# Designing a minibinder for a HicB-like antitoxin

The target is a HicB-like antitoxin domain-containing protein from the Parcubacteria group.

Target sequence: MQSLFVQLNTQFWKEGNMYVAYIPQLNLASCGETLEEAEKNIKDATEGFFEATDKMGTTKEVLEEAGFMFDQEWKAPEILKFEKMRVAV

Starting binder: KKAILIVIRAKDKDEVKKAPGASIVSDNGRVALFEDEENNVIPSIVRVGGLYGLFIVPKKPDEDFDVEKVVKESIEKLKEEGIEVEEVVVVDLN

Co-folded model of the target and the binder:
Amino acid sequence: MQSLFVQLNTQFWKEGNMYVAYIPQLNLASCGETLEEAEKNIKDATEGFFEATDKMGTTKEVLEEAGFMFDQEWKAPEILKFEKMRVAV
Amino acid sequence: KKAILIVIRAKDKDEVKKAPGASIVSDNGRVALFEDEENNVIPSIVRVGGLYGLFIVPKKPDEDFDVEKVVKESIEKLKEEGIEVEEVVVVDLN
């Protein structure tokens, strides 16, 4: 059986003394005391999440609900640009 | 180390927000971390193929948490809110 991969959008920010890691496509969060720890934690949590959905047999439905389509690999709409926009209010 | 997926039946996102330790369900991009400091875990509300789930991970990667206690407490709180539990899946983390 061939392994399949998915690319997920992961956001990081700081809340107080904790670093938060968040994957909007899954609404999945984790945290750490450092950015590196948060990166490890969200990776571990995501792998565990898909292990759970594999056990349930729902991984395909989960990815489709998250906006992925399978074409040789799981693909989501390409994000062409990220930027912070400053707007007067 | 372990993570827990509690699969639930809820009518909509508003009912799911009543789940214990729910972190984030945001349609408008607002995200806030919720943590269960007593049990040292971070719960997330997730989609699990037509249903919602509560996916619970350890707050610290090198520490265990009491899986049986968290499962029991989570199910009890969900029942108090009238939310039906479909399945509980436990997995190992790296």
């Amino acid at each position: 059986m061939q392994s399949l991969f998915v690319q997920l959008n992961t956001q990081f920010w700081k809340e107080g003394n904790m670093y938060v890691a968040y994957i909007p496509q899954l609404n999945l969060a984790s945290c750490g005391e450092t950015l590196e720890e948060a990166e490890k934690n969200i990776k571990d949590a995501t792998e565990g999440f898909f292990e759970a959905t594999d056990k349930m047999g729902t991984t395909k439905e989960v990815l489709e609900e998250a906006g992925f389509m399978f074409d040789q690999e799981w693909k989501a709409p390409e994000i062409l640009k990220f930027e912070k926009m400053r707007v007067a209010v | 180390k372990k993570a827990i997926l509690i699969v639930i039946r809820a009518k909509d996102k508003d009912e799911v927000k009543k789940a214990p330790g729910a972190s984030i369900v945001s349609d408008n991009g607002r995200v806030a971390l919720f943590e269960d400091e007593e049990n040292n875990v971070i719960p997330s509300i997730v989609r699990v193929g037509g249903l919602y789930g509560l996916f619970i991970v350890p707050k610290k990667p090198d520490e265990d948490f009491d899986v049986e206690k968290v499962v029991k407490e989570s199910i009890e709180k969900l029942k108090e809110e009238g939310i039906e539990v479909e399945e509980v899946v436990v997995v190992d983390l790296n």

All structures and effects on binding here are a prediction model's estimates, not measurements.

## The binder's loops and strands

What do Ala3→Val in binder strand 1 and Gly49→Ala in a loop do?

Prediction: The mutant ranks level with the parent sequence, which stays. Val3 reaches target Gly48, and Ala49 rests on target Thr58 and Glu61, which glycine only grazed. Losses elsewhere, including a salt bridge to target Glu65, may offset this.

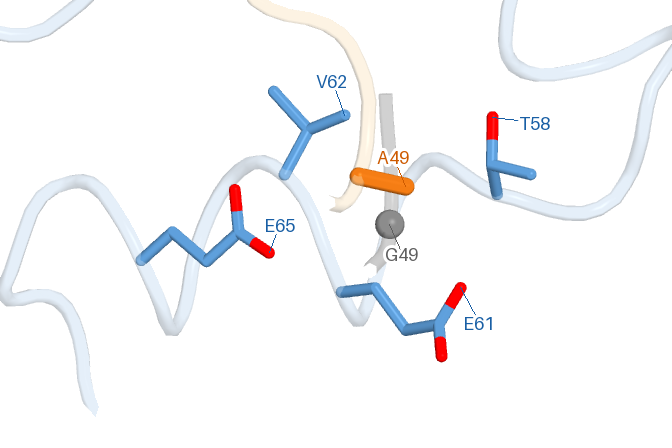
Gly49→Ala near target Thr58 and Glu61, with the old side chain gray, the new orange and target residues blue. These views use one predicted model apiece and draw its polar contacts as dashes; only those that persist from model to model count as bonds in the text.

What about Gly50→Tyr in that loop, with Val89→Phe in strand 6?

Prediction: This ranks far lower, with no reliable placement on the target. Gly50 made a backbone hydrogen bond to target Glu65, and Val89 lay against target Ala52, Lys55 and Met56. Either ring may be too bulky.

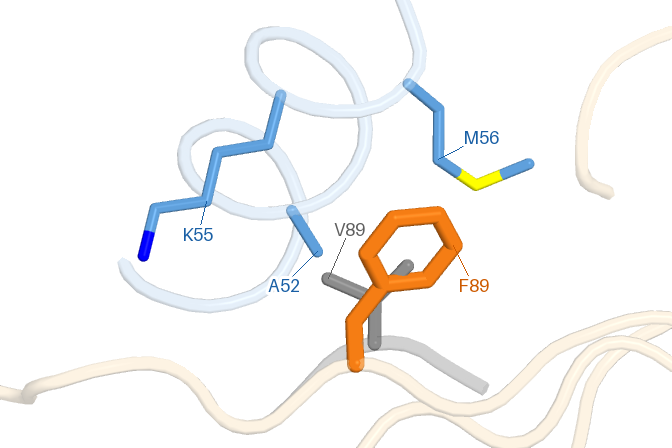
Val89→Phe with target Ala52, Lys55 and Met56.

How does Ala3→Val fare alongside Arg30→Asp in a loop and Ile42→His in strand 4?

Prediction: The ranking hardly moves, so the parent sequence stays. Val3 again meets target Gly48, His42 keeps isoleucine's contact with target Cys31, and Asp30 adds a backbone hydrogen bond to target Asn27. Binder Val91 loses some packing, perhaps cancelling the gains.

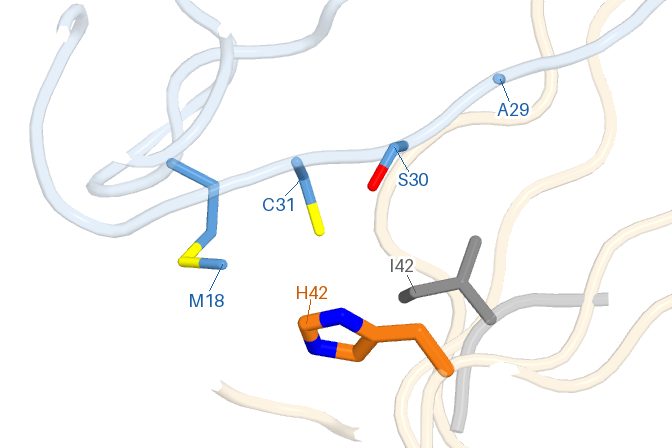
Ile42→His near target Met18 and Cys31.

What if Gly49→Ala comes with Lys1→Arg at the N-terminus and Glu86→Lys in strand 6?

Prediction: The mutant ranks higher and becomes the parent sequence. Arg1 forms a salt bridge with target Asp44, where lysine had no lasting contact, and Ala49's methyl meets target Thr58 and Glu61. Position 86 stays off the interface. No replacement can be credited alone.

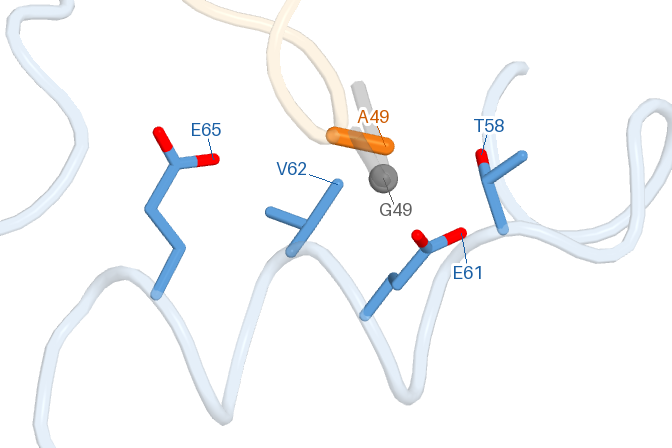
Gly49→Ala beside target Thr58, Glu61, Val62 and Glu65.

## The central strands and their surroundings

What follows from Ser44→Met in strand 4 and Val57→Thr in strand 5?

Prediction: The pair is superior by the score and joins the parent sequence. Serine only brushed target Ala29, whereas methionine packs against Leu28 and Ala29, plausibly covering that nonpolar patch better. Thr57, shaped like valine, stays on target Ala45.

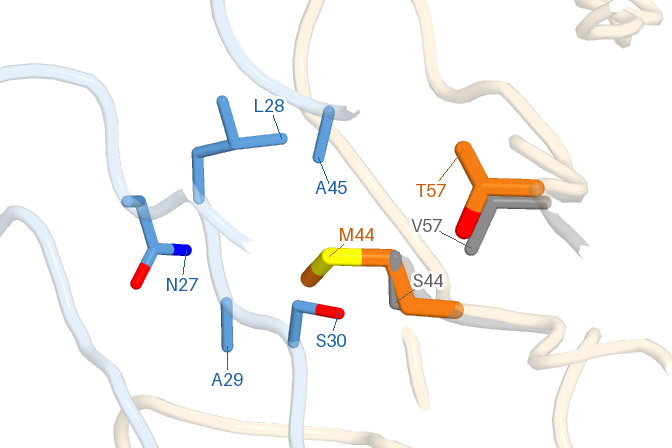
Ser44→Met and Val57→Thr with target Leu28, Ala29 and Ala45.

What do Ile42→Trp and the loop replacements Ala49→Arg and Leu93→His bring?

Prediction: The score is essentially unchanged, and none is kept. Trp42 spans target Met18 as well as Cys31, Arg49 swaps target Glu61 for Met56, and His93 leaves target Asp44 to hydrogen-bond with Glu51. Binder Lys60 loses its salt bridges, which may balance these gains.

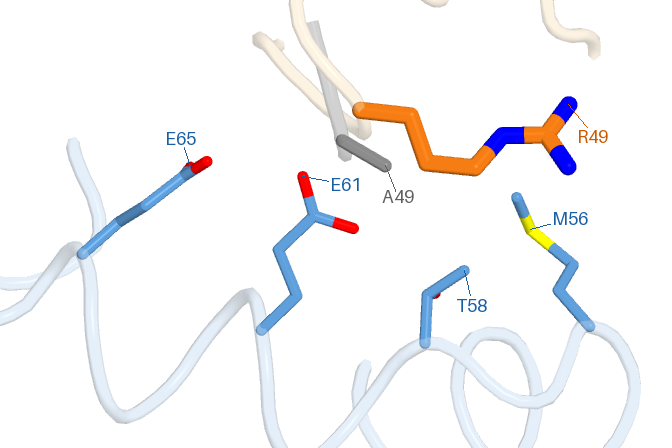
Ala49→Arg among target Met56, Thr58, Glu61 and Glu65.

How do Leu5→Phe in strand 1, Met44→Lys and Glu87→Ala in strand 6 perform?

Prediction: They rank much lower, and the model cannot settle on a complex. Phenylalanine may crowd target Ala52, where leucine fitted, and lysine would bring charge to target Leu28 and Ala29. Glu87 had scarcely touched target Met56.

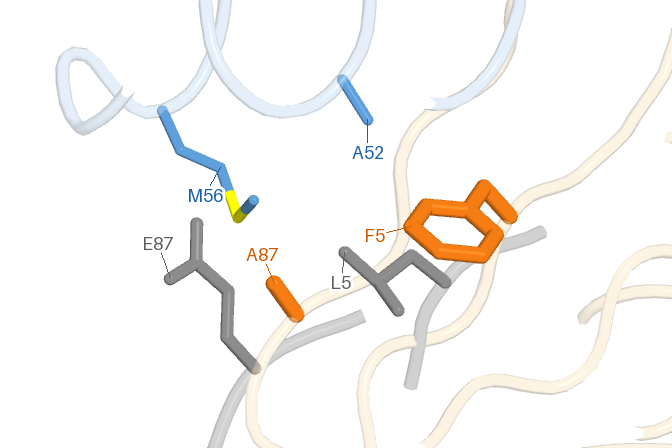
Leu5→Phe and Glu87→Ala with target Ala52 and Met56.

What happens when Leu5→Ile accompanies Leu33→Lys and Glu35→His in strand 3?

Prediction: This mutant is inferior by the score. Ile5 keeps target Ala52 and adds Phe49, but Lys33 gives up leucine's packing on target Ala29, Ser30 and Cys31, a surface probably ill suited to charge. His35 loses a marginal contact with target Met18.

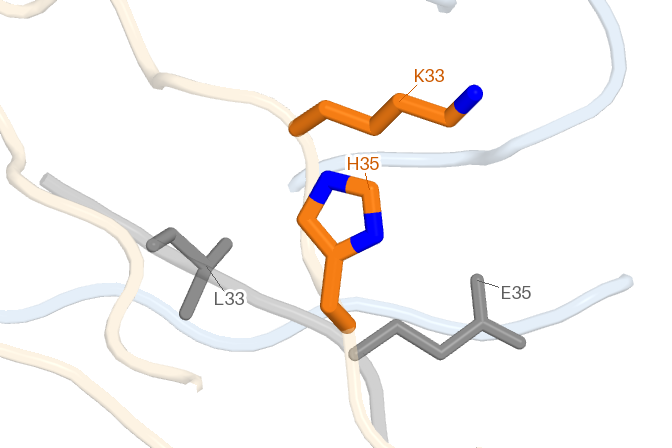
Leu33→Lys and Glu35→His, with the old binder overlaid on the new pose and no target residue near enough to draw.

What of Lys13→Gln in helix 1, Arg47→Gln in strand 4 and Phe55→Ser in strand 5?

Prediction: The mutant ranks far lower and has no dependable binding pose. Lys13 and Arg47 were peripheral, but Phe55 lay against target Leu28, Ala45, Gly48 and Phe49. Small, polar serine would probably leave that hydrophobic patch unfilled.

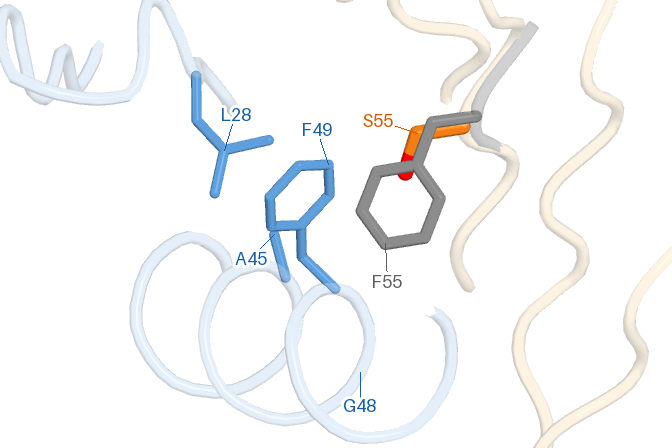
Phe55→Ser, overlaid on the earlier pose, with target Leu28, Ala45, Gly48 and Phe49.

How does Val48→Thr in strand 4 do with Asn94→His at the C-terminus?

Prediction: By the score, it is greatly inferior. His94 hydrogen-bonds to target Glu47, which asparagine only skimmed, but position 48 moves from target Met56 to Glu65. Two binder contacts with target Cys31 also vanish, suggesting a shifted fit.

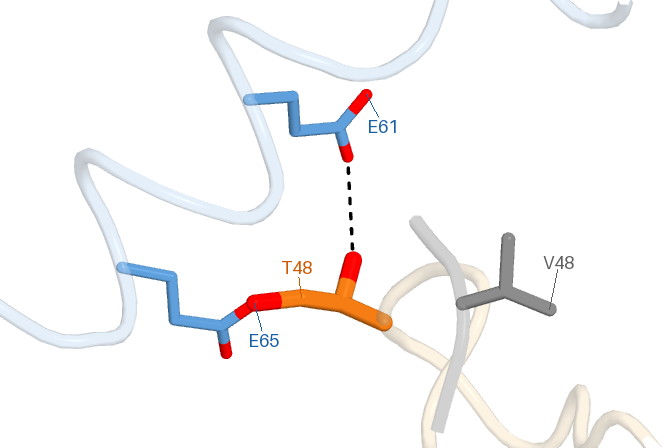
Val48→Thr near target Glu61 and Glu65, with the old binder overlaid on the new pose.

What comes of combining Leu33→Lys, Met44→Ala and Ala49→Gly?

Prediction: The combination ranks lower. Lys33 again leaves the target's strand, and Ala44 barely reaches target Leu28 and Ala29. Gly49 trades packing on target Thr58 and Glu61 for a backbone hydrogen bond to Glu65. The lost nonpolar contact probably outweighs the new bonds.

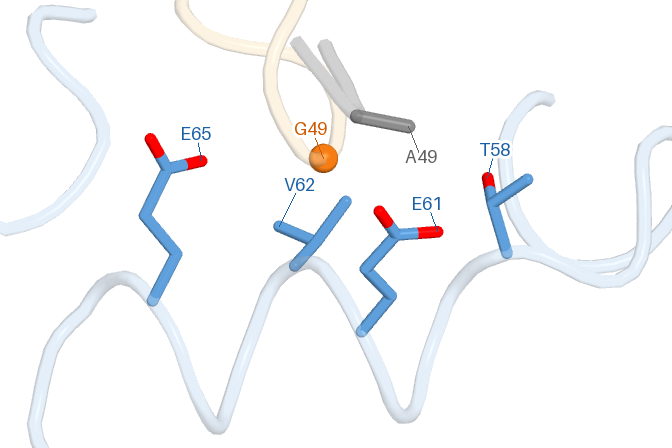
Ala49→Gly near target Thr58, Glu61 and Glu65.

How do Ala3→Val and Ile42→His fare on the current parent sequence?

Prediction: They rank lower. Val3 gains target Gly48 and His42 retains target Cys31, so the contacts do not explain the drop. The pair was tolerated earlier, with Arg30→Asp and a different parent sequence, so context may matter.

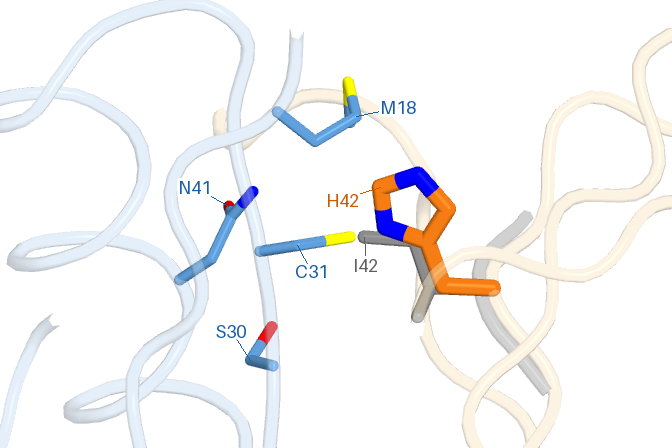
Ile42→His beside target Met18, Ser30, Cys31 and Asn41.

## The rim and neighboring strands

What is the effect of the loop replacements Ala49→Val and Lys60→Glu?

Prediction: The mutant falls far down the ranking. Val49 extends its packing to target Val62, but Glu60 puts a negative charge beside target Glu33 and Glu37, lysine's former salt-bridge partners. Repulsion is a likely contributor.

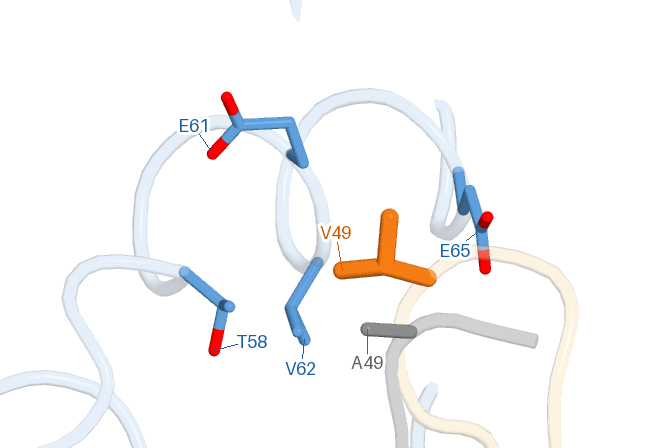
Ala49→Val with target Thr58, Glu61, Val62 and Glu65.

Where do Leu33→Ile, Ala49→Gly and Val91→Phe in strand 6 leave the design?

Prediction: It ranks much lower. Ile33 keeps target Cys31 but shifts from Ala29 and Ser30 to Met18 and Val20, while Gly49 makes only glancing contact. Phe91 loses valine's contacts with target Gly48 and Lys55, perhaps because a ring sits poorly against that helix.

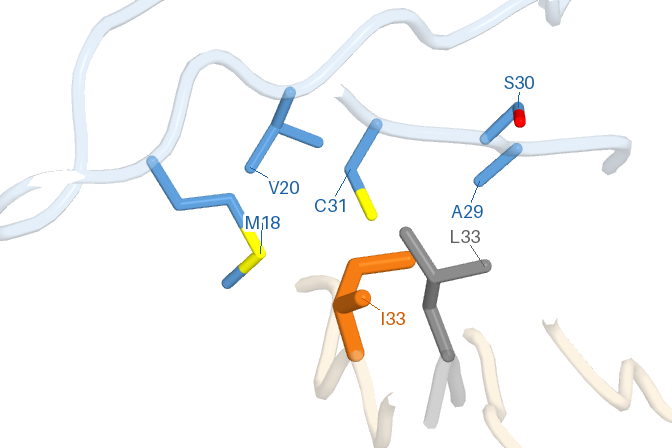
Leu33→Ile among target Met18, Val20, Ala29 and Cys31.

What about Arg1→His with the loop replacement Val31→Tyr?

Prediction: The score marks this mutant as inferior. Tyr31 keeps target Tyr22 and adds Ala29, but shorter, mostly neutral histidine hardly reaches target Asp44. Losing arginine's contact there may be the cost.

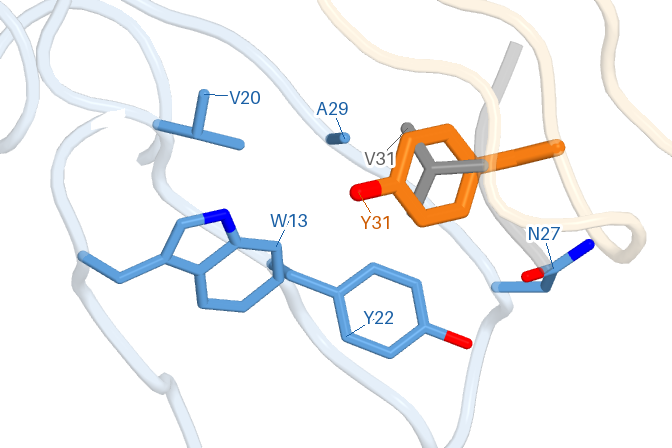
Val31→Tyr near target Tyr22 and Ala29.

How does Leu5→His behave with Pro58→Ala in strand 5?

Prediction: The pair ranks far lower. His5 keeps target Ala52 and adds Met56, and position 58 still just grazes target Asn41. These contacts explain little, though a polar ring may suit this nonpolar patch poorly, and binder Val48 loses target Met56.

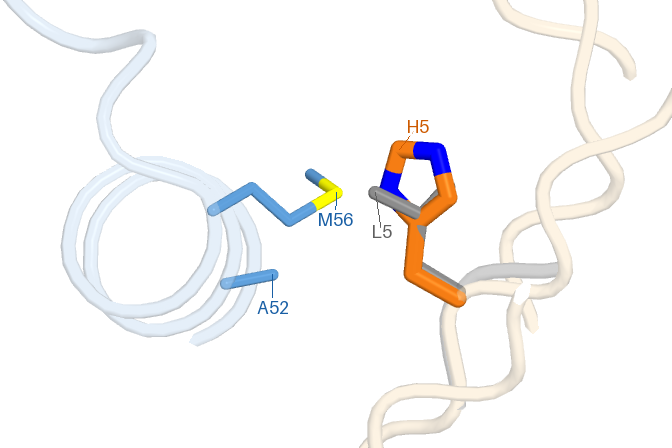
Leu5→His with target Ala52 and Met56.

What results from Arg1→Gly and Ser26→Asp in strand 2?

Prediction: The result is far inferior by the score. Glycine has no side chain to reach target Asp44. Ser26's hydrogen bond to target Glu15 also disappears, plausibly because aspartate and glutamate repel.

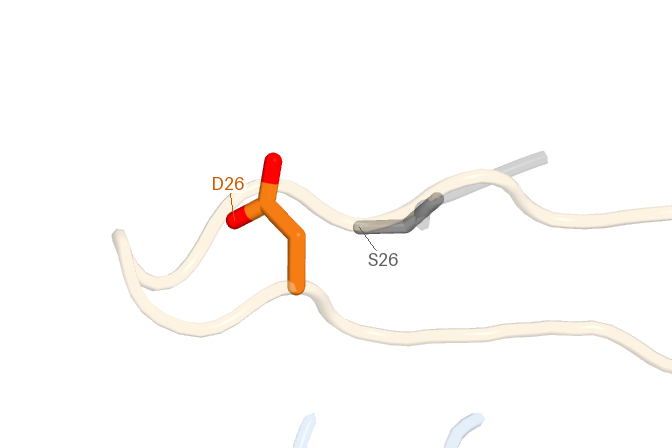
Ser26→Asp, with the old binder overlaid on the new pose and no target residue near enough to draw.

And Arg1→Tyr, Glu35→Ile and Ala49→Lys?

Prediction: The mutant ranks about even, and the parent sequence stays. Tyr1 packs against target Asp44 and hydrogen-bonds to the backbone of Ala45, perhaps standing in for the salt bridge. Ile35 remains marginal at target Met18, and Lys49 keeps target Thr58 but loses Glu61.

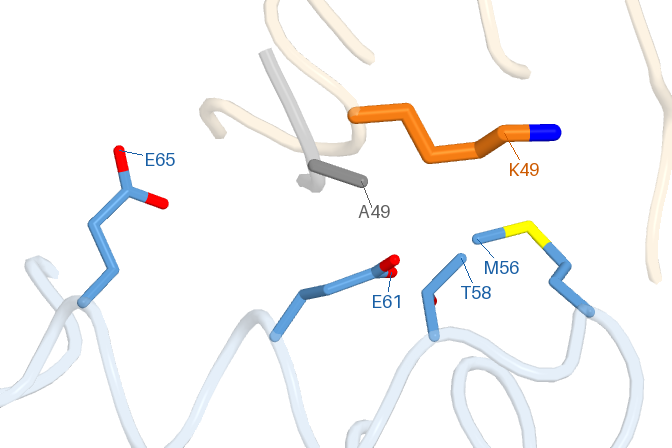
Ala49→Lys near target Met56, Thr58, Glu61 and Glu65.

## The whole interface

The best design carries Lys1→Arg, Ser44→Met, Gly49→Ala, Val57→Thr and Glu86→Lys. It ranks far higher than the start, and its predicted interface is confident.

Final binder: RKAILIVIRAKDKDEVKKAPGASIVSDNGRVALFEDEENNVIPMIVRVAGLYGLFITPKKPDEDFDVEKVVKESIEKLKEEGIEVKEVVVVDLN

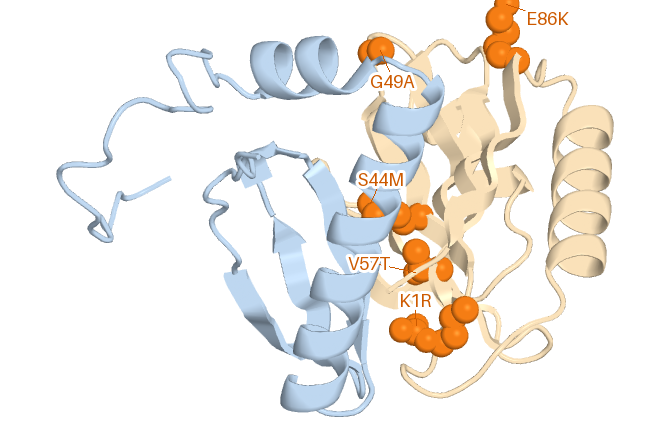
The final complex, target pale blue and binder pale orange, with side chains that differ from the start as orange spheres.

Because replacements came in groups, single-position preferences are inferences. The predictions favor a hydrophobic center: binder Phe55 and Met44 around target Leu28, and Leu33 and Ile42 on target Cys31. Along the target's Ala52 and Met56, they favor aliphatic side chains, as in binder Leu5, Val48, Val89 and Val91.

At the acidic rim, they favor binder Lys60 by target Glu33 and Glu37, a hydrogen-bond donor such as Ser26 by target Glu15, and a residue at position 1, arginine or possibly tyrosine, that reaches target Asp44. Binder position 49 accepts alanine and apparently arginine or lysine.

The predictions argue against charge or smaller side chains in the center, rings at binder positions 5, 50, 89 and 91, and acids facing the target's glutamates.